The target is adenosylcobinamide kinase from Bacillaceae, possibly just one domain of it.

Target sequence: MHFVTGGAYNGKGEWVEKQYGIHRASHFWYSAYRSSSPPEVEKFTDIDGVIVWEGIEYWVKDVLTYSGEEEIQQRVQQLLVDFAAWENSRRTRKVILIGTDITKGIVPVEEKDRLLRDVCGRVYQKMAKQATQMDIIWYGIAQKIK

Starting minibinder: MTKEEYMDIYEGLKQKYEFLEVVLEILAERIRKDPEDEEAKRNFDMFMSKQNAVTEMMDLVLRLADKA

Modelled complex:
Amino acid sequence: MHFVTGGAYNGKGEWVEKQYGIHRASHFWYSAYRSSSPPEVEKFTDIDGVIVWEGIEYWVKDVLTYSGEEEIQQRVQQLLVDFAAWENSRRTRKVILIGTDITKGIVPVEEKDRLLRDVCGRVYQKMAKQATQMDIIWYGIAQKIK
Amino acid sequence: MTKEEYMDIYEGLKQKYEFLEVVLEILAERIRKDPEDEEAKRNFDMFMSKQNAVTEMMDLVLRLADKA
């Protein structure tokens, strides 16, 4: 899996599109900004190419409206297992995770916003550890971590 | 600001610190596996500098909380 993170205005999606030639390849783009559902990789048994899950911070925010961090962490762990299994079953398969670093800015405004920041931080730590490739888009520049 | 408000800021900075620690651990492992990896060394130095800045902000916030 390739984990891509960084600030909200740094063009993470555009960078992924260019890096993977998305418009010239078979791909499925899941945006939590448009839909609350993560990618369901079991529906892609015959598909090769790239699956993108973007807006992970927005998905976390949405789940927090009706549940807590324990459910989020369990769902993330299961999704990462399923993504790895799908990706590793064929060499032409790739999963890309895009999460916005919402820790930019100095002051948390409300307790719910602080909880969201903390939960996203722990989710991103897990993704950073489990991903095989990682880039941080910082000040508009991609910084290869692994 | 109240002590509670300062400590809430501190917790956000602690999350930044912990994420940077994971990043630095990954980069340190890259350097260990290939001591000639100059990209990993440059990135390590940059993220170490960022973590040091976060530590300084954490220290300041704790001092402000103590006075609140």

All structures and binding effects here are model predictions, so experiments could tell a different story.

It is through F19W and R30M that the binder is first modified, and its predicted affinity for the target falls. In the binder's first helix, Phe19 rests against the target's Tyr124, Gln125 and Met134. Tryptophan keeps these partners and also reaches Phe3, Thr5 and Ala128. Further along that helix, Arg30 hydrogen bonds to the backbone of target Lys144 and Ile145, whereas methionine only leans on Lys146. The binder's Met46 also loses touch with target Gln143. The missing hydrogen bonds may outweigh the tryptophan's extra reach, but the two mutations can't be judged separately. The starting design remains the parent.

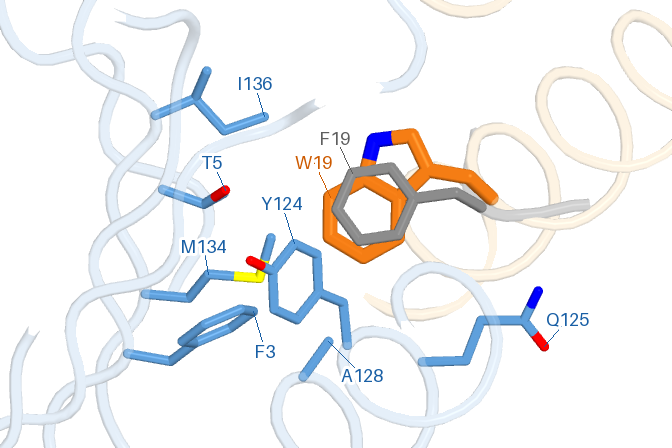
F19W near target Phe3, Thr5, Tyr124, Gln125, Ala128 and Met134, with the old side chain in gray, the new one in orange and target residues in blue. These views use one predicted model apiece and draw its polar contacts as dashes; the text follows the consensus of the predictions, so the two can differ.

Put simply, V54I is predicted to make this binder stick to the target more tightly. Position 54 lies in the second helix, and neither valine nor isoleucine makes steady contact with the target. The slightly larger side chain might improve the binder's own packing, but the contacts offer no explanation. This design becomes the parent.

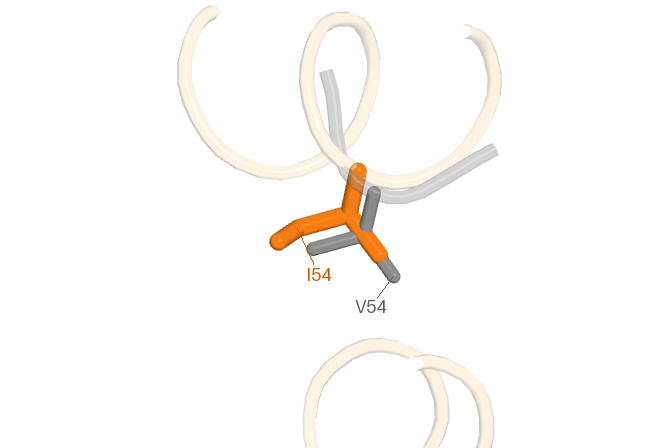
V54I, with no target residue close enough to be drawn.

What L27W does to predicted binding is weaken it sharply. The binder's Leu27, in the first helix, makes a hydrophobic contact with Ile145 on a target strand. With tryptophan there, the binder can no longer be placed on the target with confidence. A rigid double ring is plausibly too bulky for a spot that suits leucine, though there are no reliable new contacts to check that against. Leu27 stays.

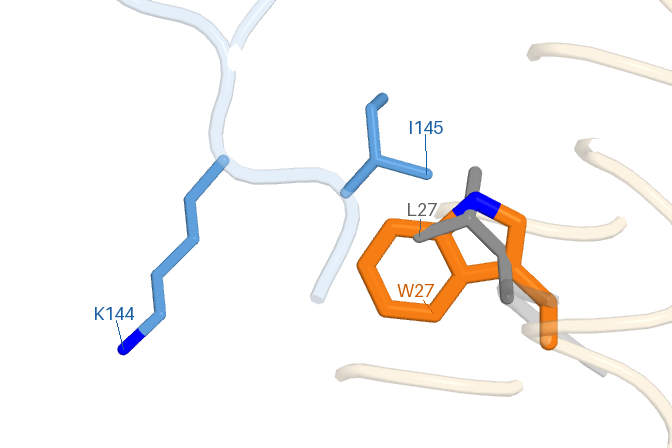
L27W beside target Lys144 and Ile145.

With R30Y in place, the binder is predicted to underperform the parent by a wide margin. Tyrosine lies against target Lys146 and gives up arginine's hydrogen bonds to the Lys144 and Ile145 backbone. The binder's Glu39 also loses its contact with Lys144. Arginine has a flexible stem and a tip rich in hydrogen bond donors, well suited to exposed backbone carbonyls, and a stiff ring with one hydroxyl is probably a poor substitute. The mutation is dropped.

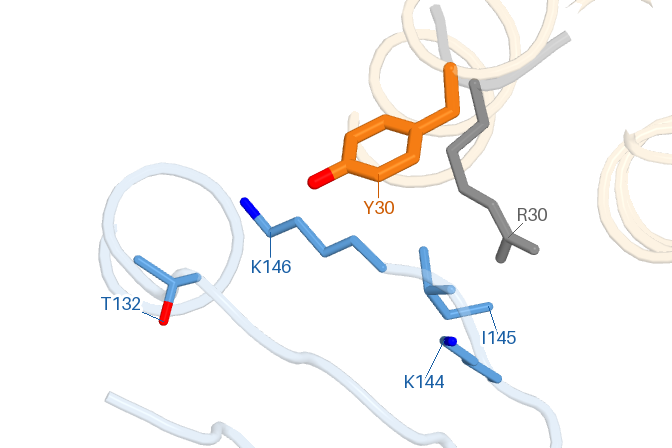
R30Y with target Thr132, Lys144, Ile145 and Lys146.

Bottom line on V23I: poorer predicted binding. Val23, in the binder's first helix, touches target Ile145. Isoleucine keeps that contact and adds Ile136, but the binder's Phe47 loses Gln143. My reading is that the extra carbon crowds a snug hydrophobic cluster, so a gain at one position costs something nearby. The parent keeps valine.

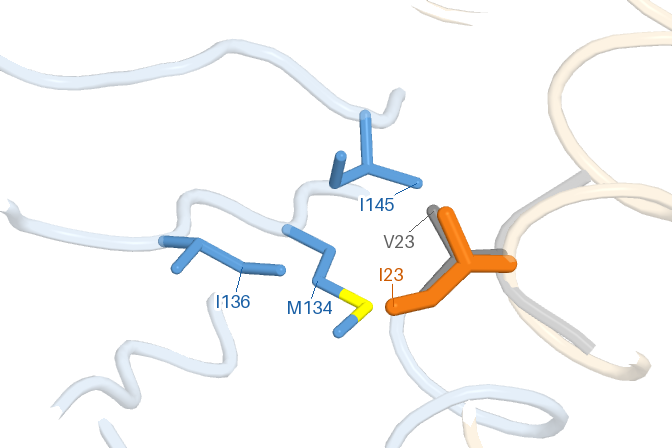
V23I near target Met134, Ile136 and Ile145.

The next design carries F19H, and its computed affinity falls steeply. In this parent, Phe19 nestles against the target's Thr5, Tyr124 and Met134. Histidine only grazes Gln125 and Met134, and the binder shifts on the target. Although histidine is aromatic too, it is smaller and much more polar, so it likely fills this largely hydrophobic patch poorly. Phe19 is retained.

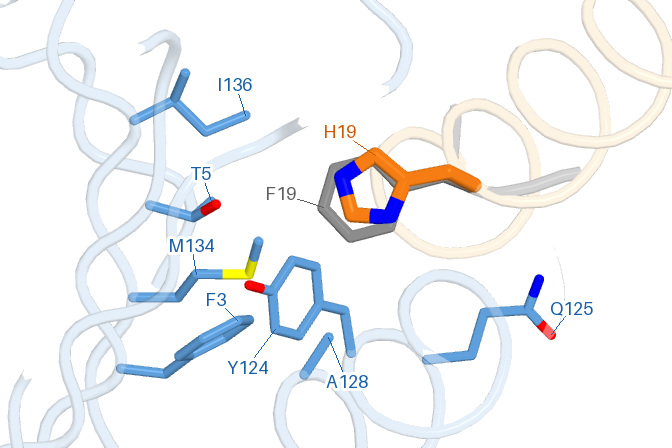
F19H among target Phe3, Thr5, Tyr124, Gln125, Ala128, Met134 and Ile136.

In short, F47R is expected to make the binder stick far less tightly. From the second helix, Phe47 covers target Ile136, Gln143 and Ile145. Arginine forms a hydrogen bond to Gln143 but abandons both isoleucines. The binder's Glu39 and Met46 also come away from target Lys144 and Gln143, respectively. A polar contact seems to be small compensation for uncovering this greasy surface, and the parent is unchanged.

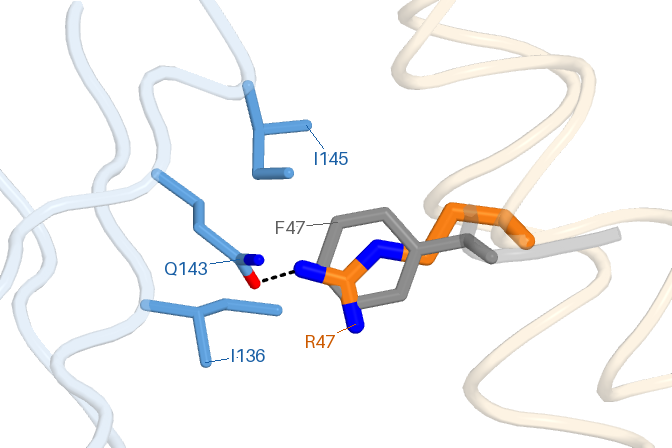
F47R facing target Ile136, Gln143 and Ile145.

What R30Y and N43Q together do to modelled binding is weaken it severely. In the parent, Arg30 bonds to the backbone of target Lys144 and Ile145, while Asn43 reaches the Lys144 backbone from the second helix. The double mutant has no dependable predicted placement. Changing both residues probably undermines the hold on this strand. However, R30Y already did badly alone, so all we learn about the longer glutamine is that it doesn't rescue the tyrosine. Neither is kept.

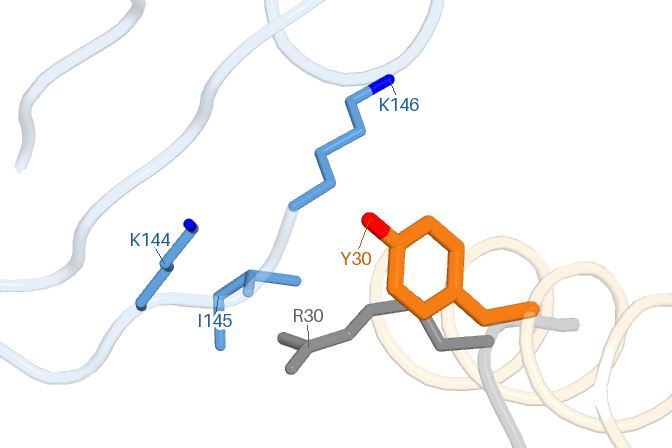
R30Y, from the design that also carries N43Q, beside target Lys144, Ile145 and Lys146.

With Q15M and K16P in place, the binder outperforms the parent in the prediction. Both are in the first helix. Gln15 touches target Asp118, and methionine extends that contact to Gly121. Glycine has no side chain, so it leaves a stretch of helix open for a flexible nonpolar residue to lie on. Lys16 has a salt bridge to target Asp101 and a hydrogen bond to Thr103, while proline keeps only a packing contact with Thr103.

Losing those polar bonds and putting proline in a helix would normally look costly. The methionine may make up for it, or the compact proline may suit the target's loop, but this design can't tell us which. Both mutations go into the new parent.

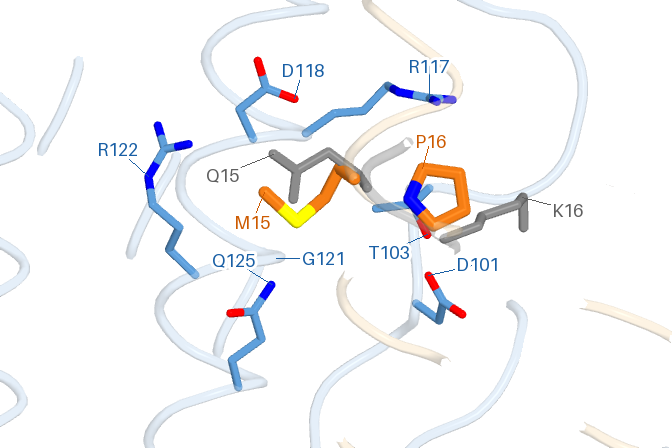
Q15M and K16P near target Asp101, Thr103, Arg117, Asp118, Gly121 and Arg122.

The bottom line on F19H in this new parent is much poorer predicted binding. Phenylalanine sits against target Tyr124 and Met134, whereas histidine merely brushes Asp101, Tyr124 and Gln125. Seeing the same result in a second background strengthens the inference that a small polar ring can't replace phenylalanine's packing. Phe19 stays.

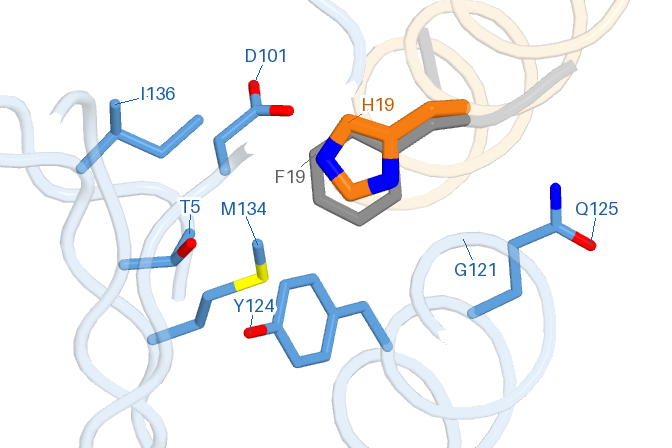
F19H with target Thr5, Asp101, Tyr124, Gln125 and Met134.

With F19E as the modification, predicted affinity falls. Glutamate leaves the target's Tyr124 and Met134 for a different set of partners. It forms a salt bridge with Lys104, hydrogen bonds to Thr103, and lies against Thr103 and Gly121, while the binder's Pro16 gains contact with Lys104. It also ends up close to the target's Asp101, another negative charge. The new polar bonds may explain why it suffers less than histidine, but they apparently can't offset the lost hydrophobic contact and the repulsion. The mutation is not kept.

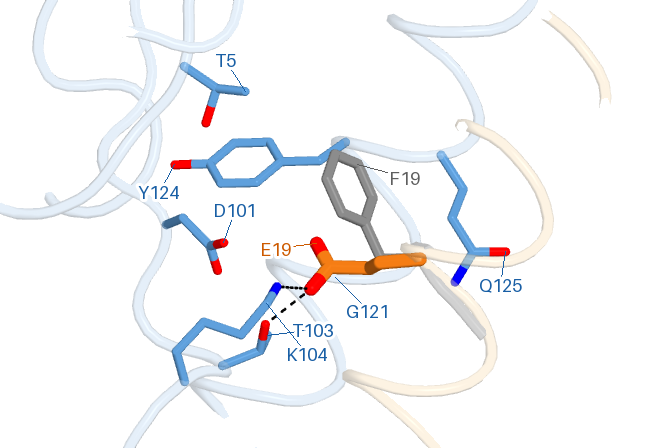
F19E near target Asp101, Thr103, Lys104, Gly121 and Tyr124.

Put simply, E18L and M46N leave the binder predicted to stick about as well as before. Position 18, in the first helix, only skims target Gln125 as either glutamate or leucine. In the second helix, Met46's contact with target Gln143 dwindles to a light touch with asparagine. Both positions look peripheral, although opposing effects could be cancelling out. The parent stays as it is.

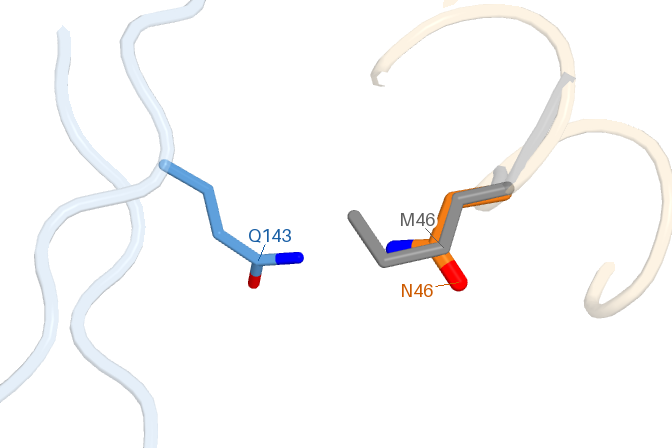
M46N, from the design that also carries E18L, beside target Gln143.

What R30K does to computed binding is weaken it. Lysine preserves the positive charge but loses arginine's hydrogen bonds to the target's Lys144 and Ile145 backbone, along with its packing against Lys144. Its charge now sits near that of Lys144, which should be repulsive. This suggests that arginine's value lies in the reach and bonding geometry of its guanidinium group, so a swap that looks conservative still costs something. Arg30 is retained.

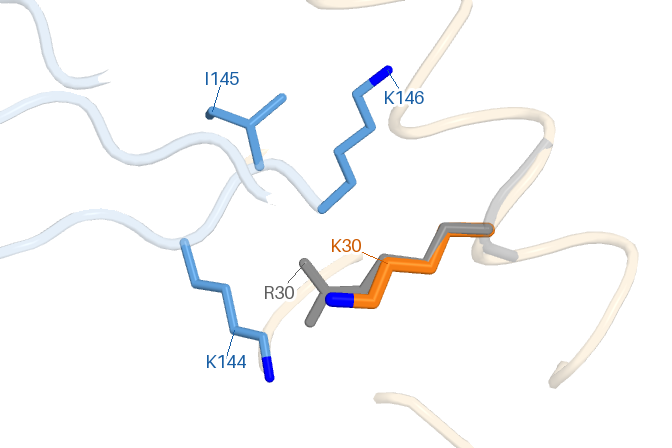
R30K next to target Lys144, Ile145 and Lys146.

Carrying M15E, the binder is predicted to underperform the parent. Glutamate keeps methionine's contacts with target Asp118 and Gly121 and even adds a hydrogen bond to Gln125. The likely drawback is that a carboxylate is costly to strip of water and now lies near the acidic Asp118. Methionine can cover that surface without either penalty, and it stays.

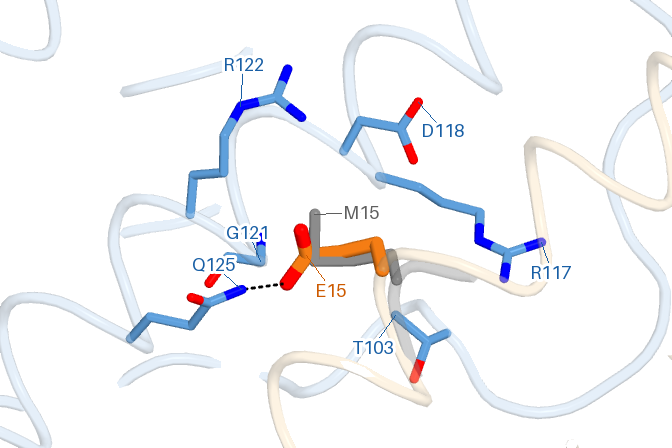
M15E near target Asp118, Gly121, Arg122 and Gln125.

Bottom line on R30D with E39M: far poorer predicted binding. An acid might seem a good match for the target's Lys144 and Lys146, but the short aspartate hardly reaches Ile145 and Lys146, and arginine's backbone hydrogen bonds are gone. In the binder's second helix, Glu39 touches Lys144, whereas methionine finds no steady partner. The binder's Phe47 also loses target Gln143. The hold on this strand appears to loosen at several points, though the blame can't be divided between the mutations. Both are discarded.

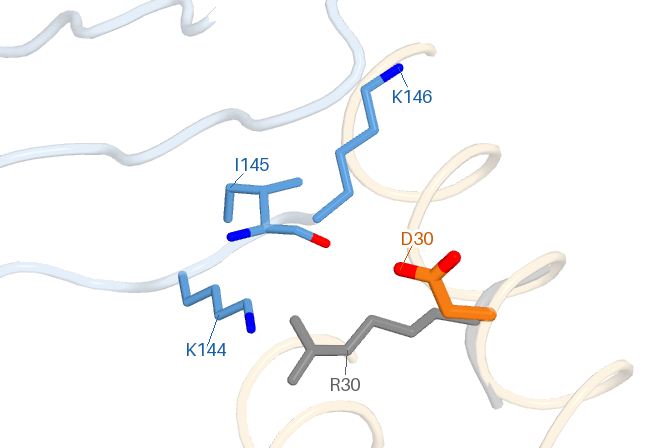
R30D, from the design that also carries E39M, with target Lys144, Ile145 and Lys146.

The binder is next changed through V22E, and its predicted affinity drops a long way. Val22, in the first helix, rests against Gln125 and Lys129 on a target helix. Glutamate keeps only the Lys129 contact and forms no salt bridge with it. Valine probably works by fitting against the carbon stems of these polar residues, so a nearby lysine is not reason enough to put an acid here. The parent keeps Val22.

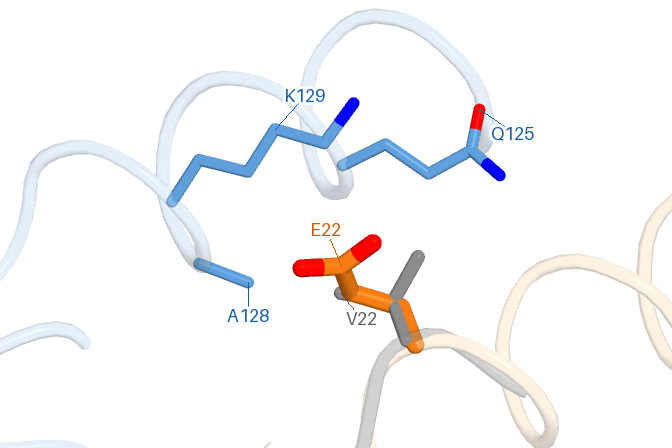
V22E facing target Gln125, Ala128 and Lys129.

Put simply, M57E makes the binder stick more tightly in the prediction. Neither methionine nor glutamate has steady target contact from this position in the second helix. Elsewhere, the binder's Ile9 gains a contact with Val107 in a target loop. A subtle change in how the helices sit could be responsible, but any such link is indirect and uncertain. This design becomes the parent.

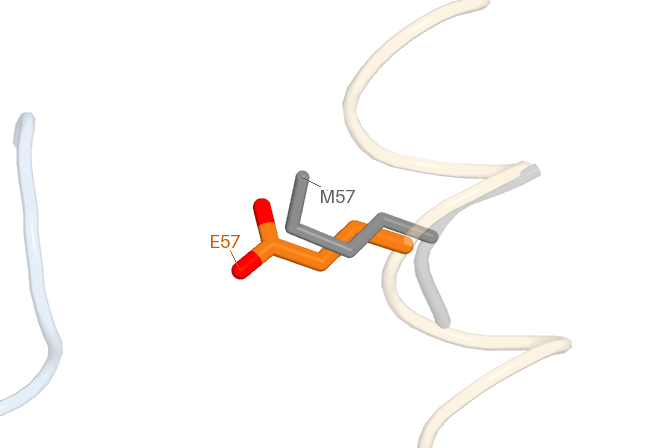
M57E, with no target residue near enough to be shown.

What M15H and R30P do to predicted binding is weaken it greatly. In this parent, Met15 lies across target Asp118, Gly121 and Arg122. Histidine hydrogen bonds to Asp118 and touches Thr103 and Arg117, but leaves Gly121 and Arg122. Proline at position 30 loses arginine's backbone hydrogen bonds and Lys146 contact, with nothing steady in return. The binder's Gly12 also loses its backbone hydrogen bond to target Arg117, Leu13 parts from Val107, and Val23 parts from Ile136. Such widespread losses suggest the whole first helix sits less well, though neither mutation is tested alone. The parent stands.

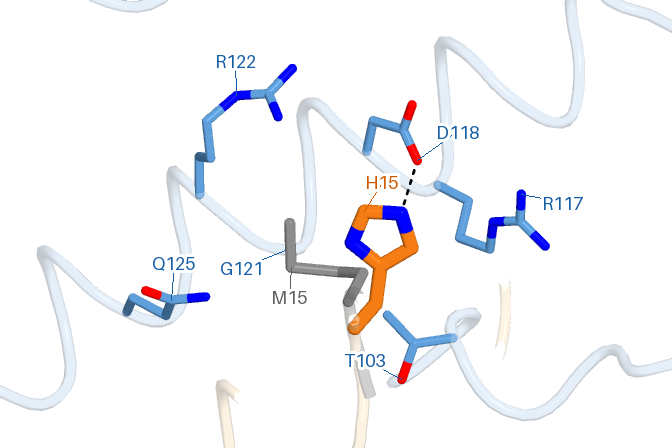
M15H, from the design that also carries R30P, near target Thr103, Arg117, Asp118, Gly121 and Arg122.

The best design overall carries Q15M, K16P, V54I and M57E. It is predicted to bind far better than the starting design, and its interface is modelled with confidence.

Final sequence: MTKEEYMDIYEGLKMPYEFLEVVLEILAERIRKDPEDEEAKRNFDMFMSKQNAITEEMDLVLRLADKA

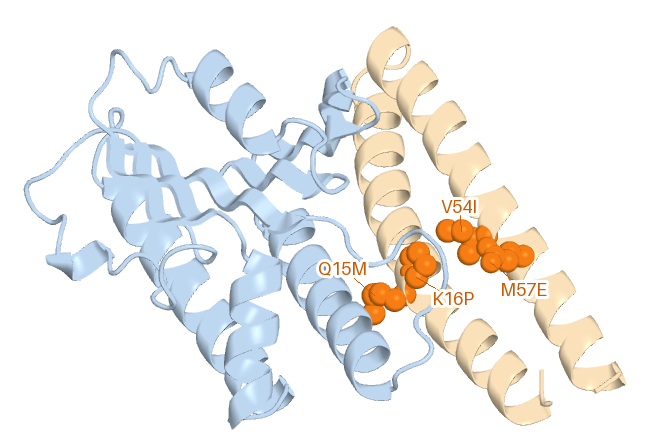
The whole final complex, with the target in pale blue, the binder in pale orange and the side chains that differ from the start as orange spheres.

For this target, the predictions favor a closely fitted hydrophobic center. That means phenylalanine at binder position 19 against the target's Tyr124 and Met134, valine at 22 against Gln125 and Lys129, and Val23, Leu27 and Phe47 around target Ile145, with Val23 and Phe47 also covering Ile136. Beside that center, they favor arginine at 30 to hydrogen bond with the target's Lys144 and Ile145 backbone, supported by the binder's Asn43 and Glu39.

Earlier in the first helix, the predictions favor methionine at 15 over the target's Asp118 and Gly121, paired with proline at 16 against Thr103. The binder's Asp8 salt bridge to Arg114, its Ile9 and Leu13 contacts with Val107, and Ile26 against Ala128, Ile145 and Lys146 round out the modelled interface, though none of these positions is varied. Ile54 and Glu57 are favored without steadily touching the target, while positions 18 and 46 appear tolerant.

The predictions argue against extra bulk at 23 or 27, histidine or glutamate at 19, an acid at 15 or 22, arginine at 47, and replacing Arg30, even with lysine. Here, a new hydrogen bond or salt bridge does not appear to be worth giving up well-fitted nonpolar contact.